# A minibinder for an HxlR-type helix-turn-helix protein

The target is an HTH hxlR-type domain-containing protein from the Terrabacteria group.

Target sequence: MATKNSMFQCPVEAALSLLGGKYKCIILWHLLERTHRYSELQRVIPQATPKMLTQQLRELEESGVIQRKVYPVVPPKTEYSLTEFGLTLAPIIESMCDWGKTYMPDRILPKETSCN

Starting binder sequence: SAEPARALLRYFFRMLERRDASERRVRRLERRFRRLMRFIGNYSPEDQEEFRRYYREFERRARELRRRFRSR

Predicted structure:
Amino acid sequence: MATKNSMFQCPVEAALSLLGGKYKCIILWHLLERTHRYSELQRVIPQATPKMLTQQLRELEESGVIQRKVYPVVPPKTEYSLTEFGLTLAPIIESMCDWGKTYMPDRILPKETSCN
Amino acid sequence: SAEPARALLRYFFRMLERRDASERRVRRLERRFRRLMRFIGNYSPEDQEEFRRYYREFERRARELRRRFRSR
């Protein structure tokens, strides 16, 4: 029972269960900056298909890392923001960015790239 | 438990004090701290006061650093 899908042998595996996914860390980087509407996330991650972006957002919501708020306006507005739990991931995401800037600077596009 | 929040507060200060801190990073850290403070009501009055003390000190340091970015 303790070894089912909710248990991990390694703390790194636990973190990966929240962060694993092609766009999850990138989504979190942007949401660390501010709340985003779905369309804003599409613009800052144009390489993600709508289907993939929606799936990654759903997984992050289900894991309690982000929250979705639907405003009853016309047209309907959906916003995503970090939960208090999600904010605890900030050190990991910032460290990934710092590492990339330090050790792979020639592989990073100018400052208005996805990490910003 | 307030320990996850305390860990995040220690992280904010550590990043603020790095020699390579940029104005952009300082402003980013301020926004993140402010967002954490929006959850402060989830904690005991004693923890809330502790977090407010940390926030006041963080804001003081951040203002000092921002002054440096605008002057020589």

All structures and binding effects described here are computed predictions, not experimental findings.

## The binder's first two helices

Step 1 is p.Leu8Phe/p.Arg35Asp/p.Phe39Arg. Per the model, binding moves downward relative to the template, meaning the best design so far, here the starting sequence. The mutations enlarge a hydrophobic side chain in helix 1, while in helix 2 they reverse a charge and replace an aromatic ring with a cation. Neither design can be placed reliably on the target, so contacts cannot explain the loss.

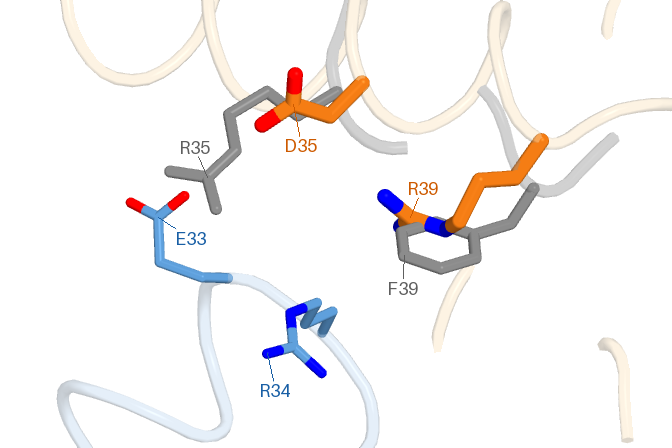
Binder mutations p.Arg35Asp/p.Phe39Arg near target Glu33 and Arg34, with the old binder laid onto the new pose, old side chains gray, new ones orange and target residues blue. Each close-up shows one of several predicted models, with close polar atoms joined by dashes; the discussion ignores those that don't recur across predictions.

Step 2, p.Arg31Glu/p.Arg32Pro/p.Leu36Pro: predicted binding deteriorates versus the template. The binder's placement remains uncertain. Proline lacks the amide hydrogen that a helical backbone uses for hydrogen bonding, so two prolines within helix 2 plausibly distort it, although the charge reversal at position 31 may also contribute.

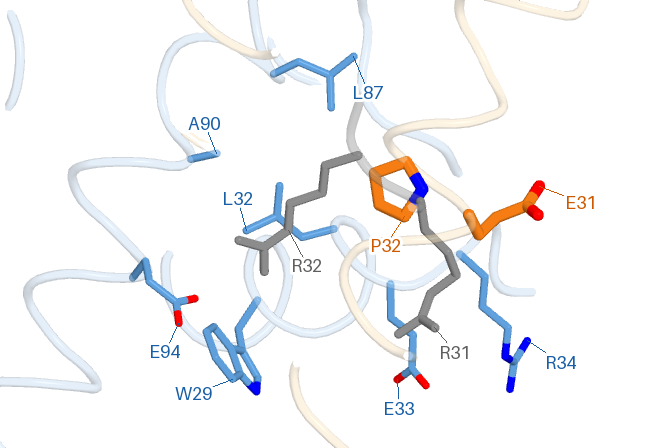
Binder mutations p.Arg31Glu/p.Arg32Pro, with target residues including Trp29, Leu32, Glu33 and Glu94.

With p.Arg25Pro/p.Arg28Glu/p.Phe39Tyr in step 3, modelled binding weakens. Helix 2 exchanges two arginines for a proline and an acid, and its ring at position 39 acquires a hydroxyl. Helix strain and lost positive charge are both possible causes, but there is no dependable pose against which to judge them.

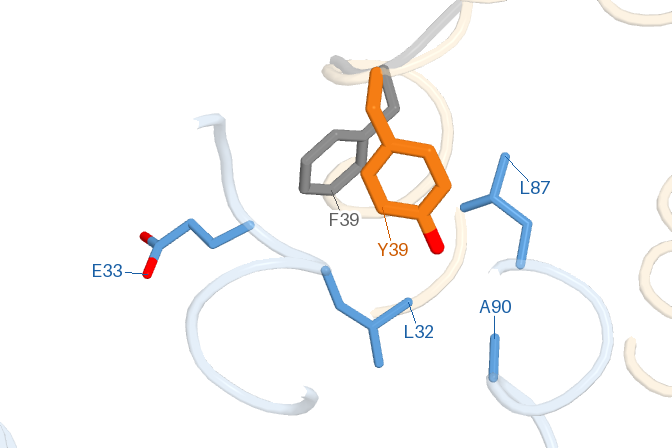
Binder mutation p.Phe39Tyr near target Leu32, Glu33, Leu87 and Ala90, with the old binder laid onto the new pose.

Per the model, binding after p.Arg24Gly in step 4 moves neither up nor down, and the template is retained. Glycine removes the whole side chain from this helix 2 position and makes no persistent contact with the target. The arginine therefore seems to contribute little.

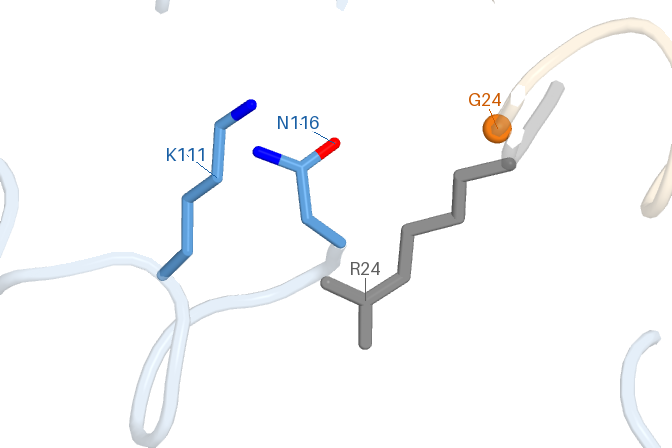
Binder mutation p.Arg24Gly, with target Lys111 and Asn116.

Step 5, p.Tyr11Trp: predicted binding holds steady, and the mutation is not kept. A larger indole replaces a phenol in helix 1, preserving aromatic character. The docking is unresolved with either ring, and the added surface brings no evident benefit.

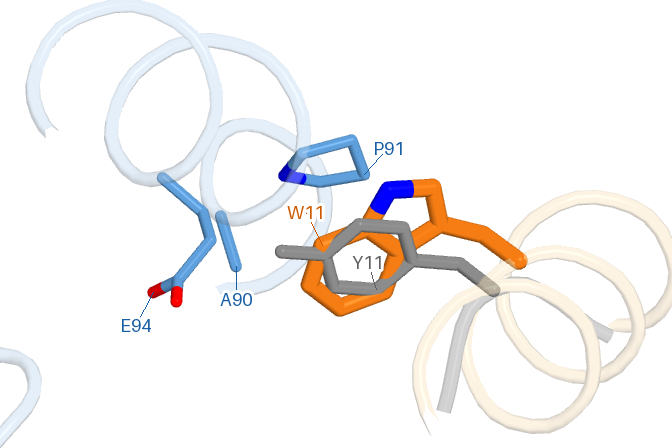
Binder mutation p.Tyr11Trp, with target Ala90, Pro91 and Glu94.

With p.Arg28Phe in step 6, computed binding weakens. A flexible, positively charged side chain in helix 2 becomes a rigid, nonpolar one. No trustworthy contacts are available, but because the mutation stands alone, it suggests that the arginine's charge or reach is useful here.

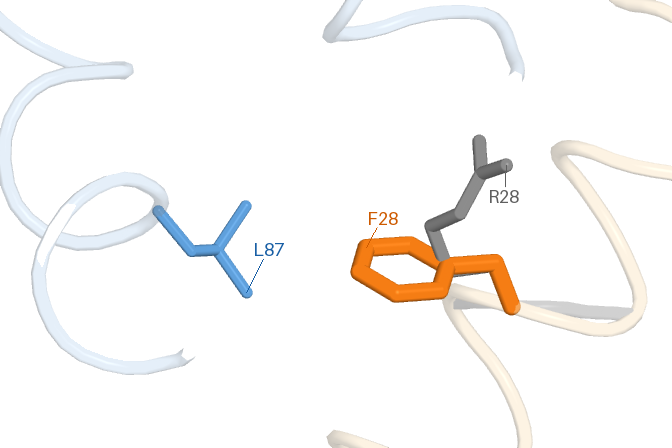
Binder mutation p.Arg28Phe near target Leu87, with the old binder laid onto the new pose.

In step 7, binding after p.Arg24Trp is predicted to stay level with the template, which remains in place. The pose is still unsettled. Since both the smallest and the largest residue are tolerated, binder position 24 appears largely indifferent to its side chain.

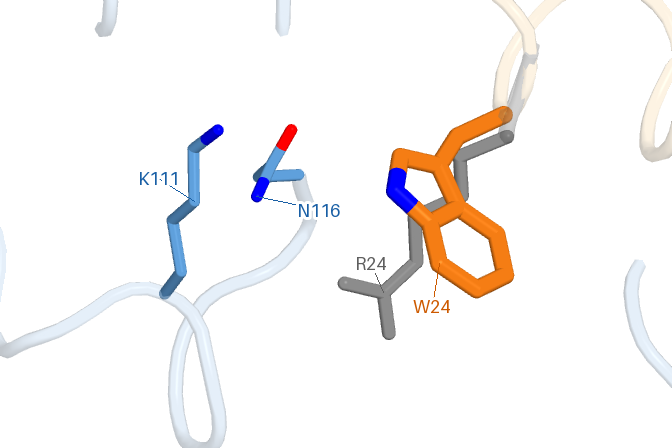
Binder mutation p.Arg24Trp, with target Lys111 and Asn116.

Step 8, p.Tyr11Ser/p.Arg18Pro/p.Arg28Pro: modelled binding deteriorates versus the template. Helix 1 loses an aromatic ring, and prolines enter the following loop and helix 2. The result agrees with the earlier losses on replacing binder Arg28, but with three mutations and no reliable docking, the cause cannot be assigned.

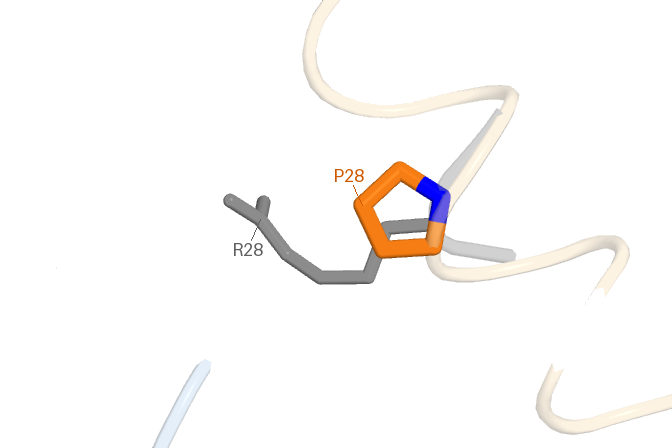
Binder mutation p.Arg28Pro, with the old binder laid onto the new pose and no target residue close enough to draw.

## The middle of helix 2 and the loop beyond it

With p.Arg32Tyr in step 9, predicted binding improves, and this variant becomes the template. The binder now has a credible pose. Its Tyr32, in helix 2, lies against target Leu32, Ala90 and Glu94 and forms a hydrogen bond with Glu94. Tyrosine seems suited to this mixed surface, where two helical segments of the target meet: the ring covers nonpolar side chains, while the hydroxyl offers a partner to the carboxylate.

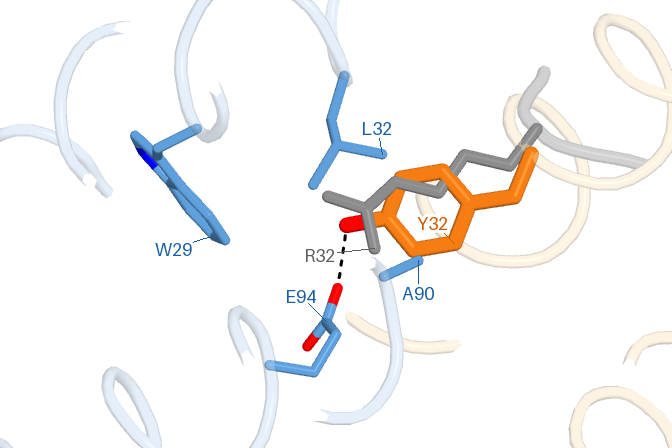
Binder mutation p.Arg32Tyr, with target Trp29, Leu32, Ala90 and Glu94.

Per the model, binding after p.Leu36Ile in step 10 moves downward. Binder Leu36 only grazes target Glu84 and Leu87, and isoleucine retains just the light touch on Leu87. Elsewhere, binder Arg25 loses its salt bridge to target Glu94, and binder Tyr43 its packing against Glu84. Binder Arg35 leaves target Arg34 and gains a hydrogen bond to the backbone of target Leu32. Moving the side-chain branch closer to the backbone may shift helix 2 enough to disturb these neighbors.

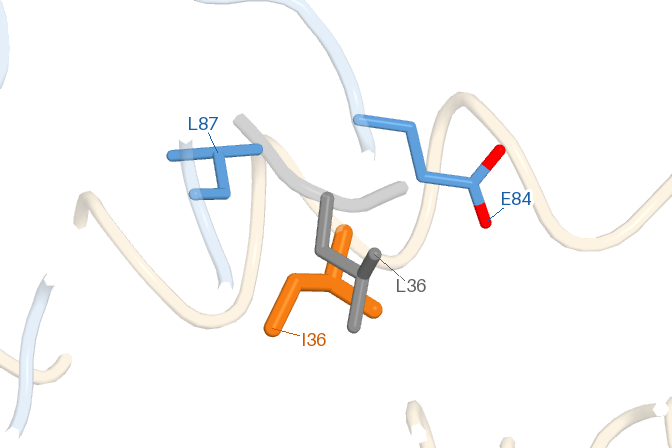
Binder mutation p.Leu36Ile, with target Glu84 and Leu87.

Step 11, p.Tyr43Asn: computed binding deteriorates versus the template. Binder Tyr43, in the loop after helix 2, rests against target Glu84 and hydrogen-bonds to it. With asparagine, the complex no longer has a well-defined arrangement. An amide can also donate a hydrogen bond, but it probably lacks the reach and broad surface of the phenol.

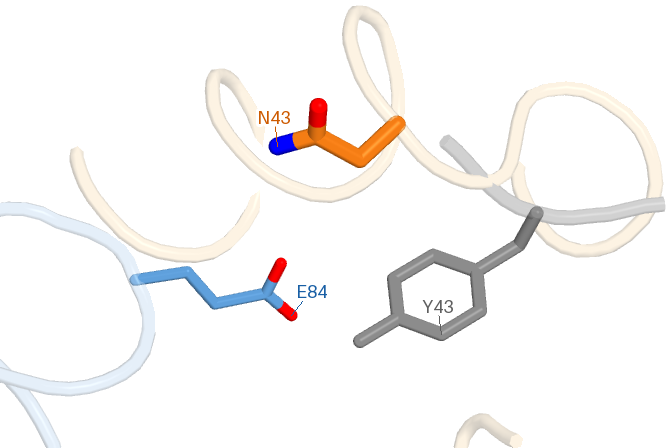
Binder mutation p.Tyr43Asn near target Glu84, with the variant laid onto the earlier design's pose.

With p.Arg35Met in step 12, predicted binding improves greatly, and Met35 joins Tyr32 in the template. The arginine forms hydrogen bonds to the backbone of target Leu31 and Glu33 and lies against target Arg34 and Leu87. Methionine instead settles against target Leu32 and Leu87, while binder Arg31 gains a hydrogen bond to the Leu32 backbone. A flexible, nonpolar side chain probably matches these leucines better, and it avoids placing a positive charge beside Arg34. Giving up hydrogen bonds can thus be favorable when the surrounding surface is hydrophobic.

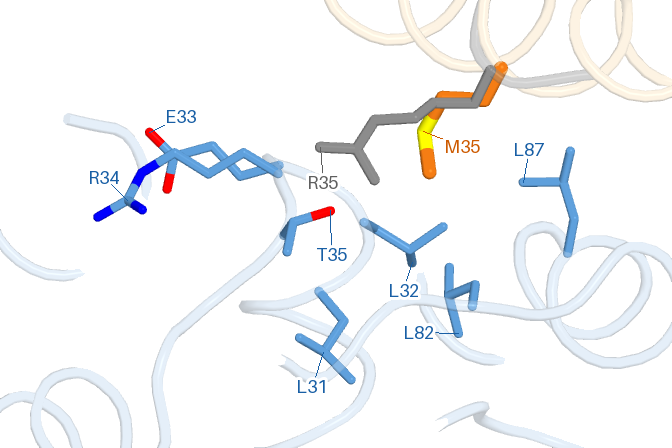
Binder mutation p.Arg35Met, with target residues including Leu31, Leu32, Glu33, Arg34 and Leu87.

## Toward either end of helix 2

Per the model, binding after p.Phe39Ile in step 13 moves sharply downward. Binder Phe39 lies over target Thr83 and Glu84, where a loop leads into a helix, whereas the isoleucine variant cannot be docked with confidence. Hydrophobicity alone seems insufficient here, perhaps because a short, branched side chain cannot reproduce the flat face of a ring.

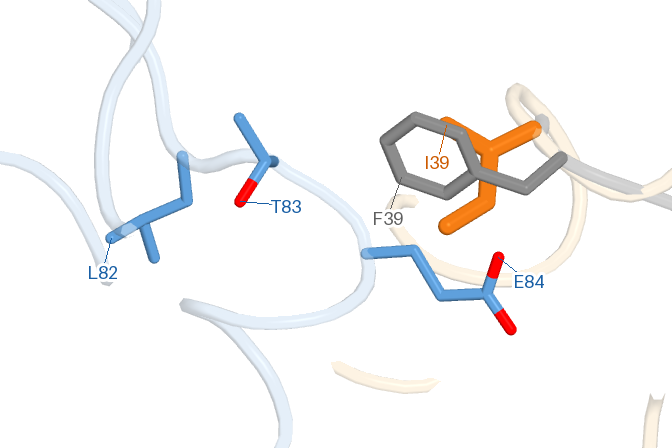
Binder mutation p.Phe39Ile, with target Leu82, Thr83 and Glu84.

Step 14, p.Arg28Leu: predicted binding deteriorates markedly versus the template. Binder Arg28 lies along target Trp29 and Glu94 and forms a salt bridge with the latter, despite the nearby positive charge of target Lys101. Leucine merely brushes Glu94, and a new hydrogen bond from binder Arg31 to the backbone of target Glu33 does not compensate. Arginine's combination of length and charge is the likely requirement, consistent with the losses in variants carrying phenylalanine, glutamate or proline here.

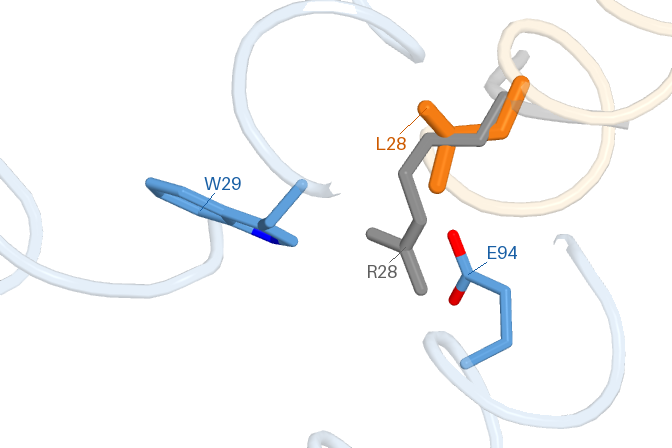
Binder mutation p.Arg28Leu, with target Trp29 and Glu94.

With p.Phe39Glu in step 15, modelled binding weakens severely. The glutamate keeps contact with target Glu84 but not Thr83, setting one acid against another. The hydrophobic center also rearranges: binder Met35 exchanges target Leu32 for Leu82, and target Leu87 loses binder Leu36 while gaining Tyr32. Charge repulsion may contribute, but the large loss with uncharged isoleucine points to the missing ring as the shared cause.

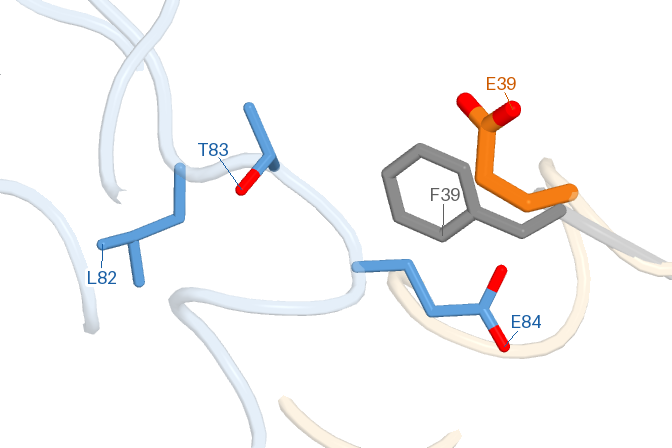
Binder mutation p.Phe39Glu, with target Leu82, Thr83 and Glu84.

## The N-terminus and all three helices

Per the model, binding after p.Ser1Gly/p.Ala7Pro/p.Arg38Gln in step 16 moves upward, and all three mutations enter the template. None of the replaced residues has a lasting contact with the target, and neither does Pro7 in helix 1 or Gln38 in helix 2. The N-terminal Gly1 just reaches target Glu84, and binder Leu8 loses contact with target Thr88. These changes do not explain the gain. An effect on the binder's shape or charge is possible, but no single mutation can be credited.

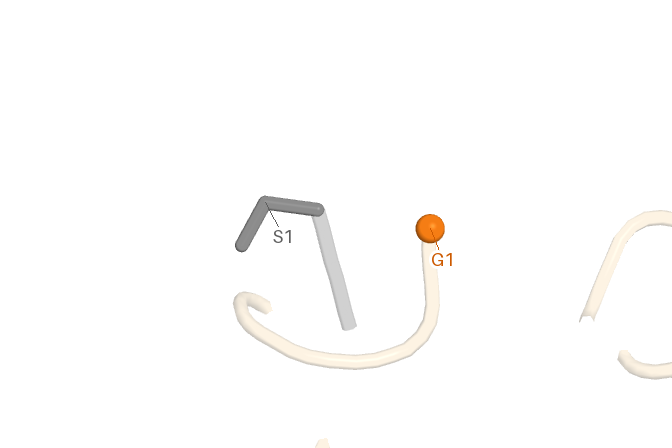
Binder mutation p.Ser1Gly, with no target residue close enough to draw.

Step 17, p.Arg14Glu/p.Arg24Gly/p.Leu65Val: computed binding holds steady, and the template is unchanged. Positions 14 in helix 1 and 65 in helix 3 have no stable target partner before or after. Position 24 trades a glancing contact with target Lys111 for one with Asn116, and binder Arg28 gains a hydrogen bond to the backbone of target Cys115. Such contacts with the target's C-terminal tail appear to add little.

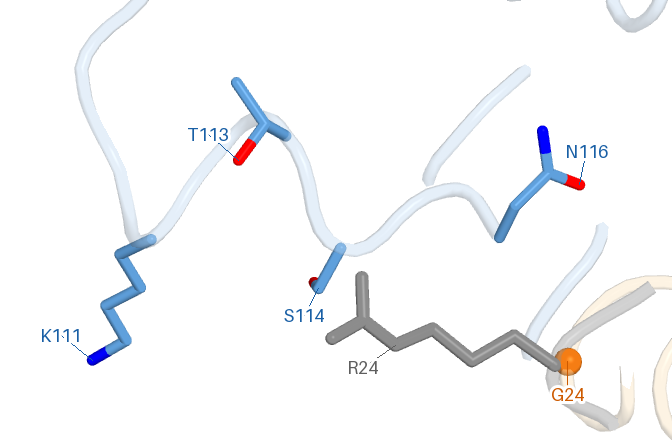
Binder mutation p.Arg24Gly, with target Lys111, Thr113, Ser114 and Asn116.

With p.Tyr11Met/p.Tyr32Asp/p.Met35Leu in step 18, predicted binding weakens greatly. In the template, binder Tyr11 rests on target Pro91, Tyr32 engages target Leu32, Ala90 and Glu94, and Met35 spans target Leu32 and Leu87. The variant has no reliable pose. Aspartate is a plausible cause, since it removes a ring and would bring negative charge toward Glu94, but its effect cannot be separated from those of the other two mutations.

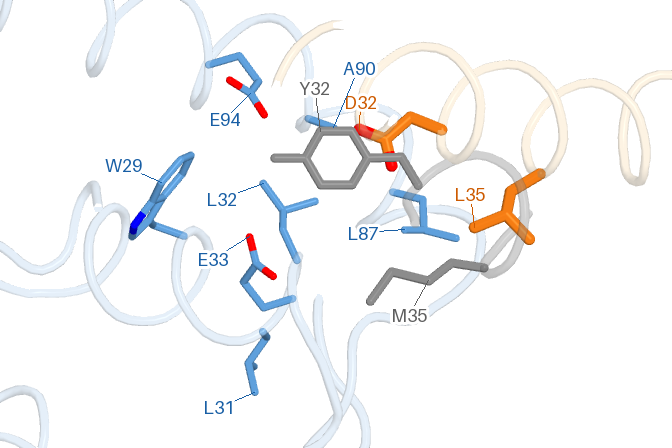
Binder mutations p.Tyr32Asp/p.Met35Leu, with target residues including Leu32, Leu87, Ala90 and Glu94.

Per the model, binding after p.Glu59Met in step 19 moves neither up nor down, and the mutation is not carried forward. This helix 3 position makes no sustained target contact with either side chain, which probably explains why exchanging an acid for a nonpolar residue matters so little.

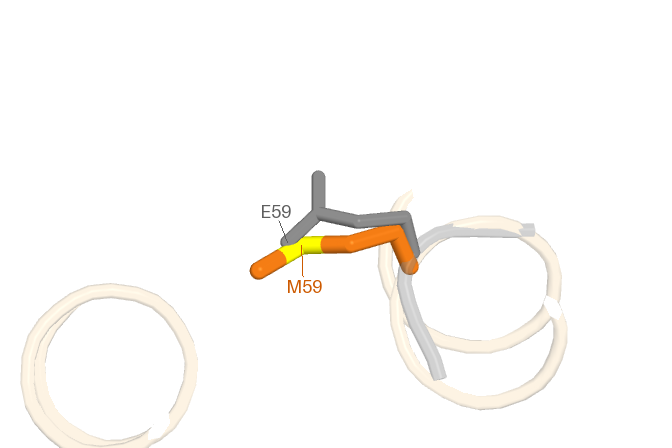
Binder mutation p.Glu59Met, with no target residue close enough to draw.

## The interface as a whole

The best design is the template formed in step 16, p.Ser1Gly/p.Ala7Pro/p.Arg32Tyr/p.Arg35Met/p.Arg38Gln. Its predicted binding is far better than that of the starting design, and its interface is modelled with confidence.

Final binder sequence: GAEPARPLLRYFFRMLERRDASERRVRRLERYFRMLMQFIGNYSPEDQEEFRRYYREFERRARELRRRFRSR

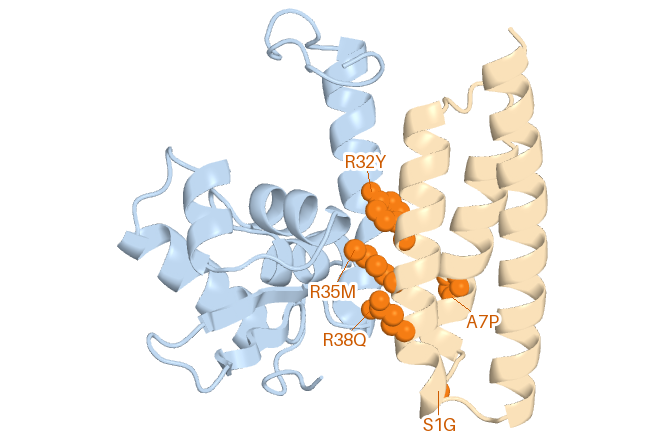
The whole final complex, with the target pale blue, the binder pale orange and the side chains that differ from the start as orange spheres.

The predictions favor a binder whose helix 2 covers the nonpolar patch formed by target Leu32, Leu87 and Ala90. The best-supported choices are tyrosine at position 32, which combines packing with a hydrogen bond to target Glu94, and methionine at 35, which spans the leucines. At position 36, leucine is preferred to isoleucine against Leu87. Helix 1 extends this surface, with binder Leu8 on target Leu87 and Pro91 and binder Tyr11 on Pro91, although the side-chain needs of these two positions are less well established.

On one side of the patch, the predictions favor long, positively charged side chains. Binder Arg25 pairs with target Glu94 and Asp98, Arg28 pairs with Glu94 while lying against target Trp29, and Arg31 hydrogen-bonds to the backbone of target Leu32 and Glu33. Of these arginines, only Arg28 is tested on its own. On the other side, aromatic rings are favored: binder Phe39 over target Thr83 and Glu84, and Tyr43 with its hydrogen bond to Glu84.

The predictions disfavor shortening those aromatic side chains or replacing Arg28 with a hydrophobic residue. They also disfavor acids on the contact face and prolines within helix 2, though most of that evidence comes from combined mutations. Positions 24 and 59, and probably 14 and 65, tolerate the substitutions tried with little change in expected binding.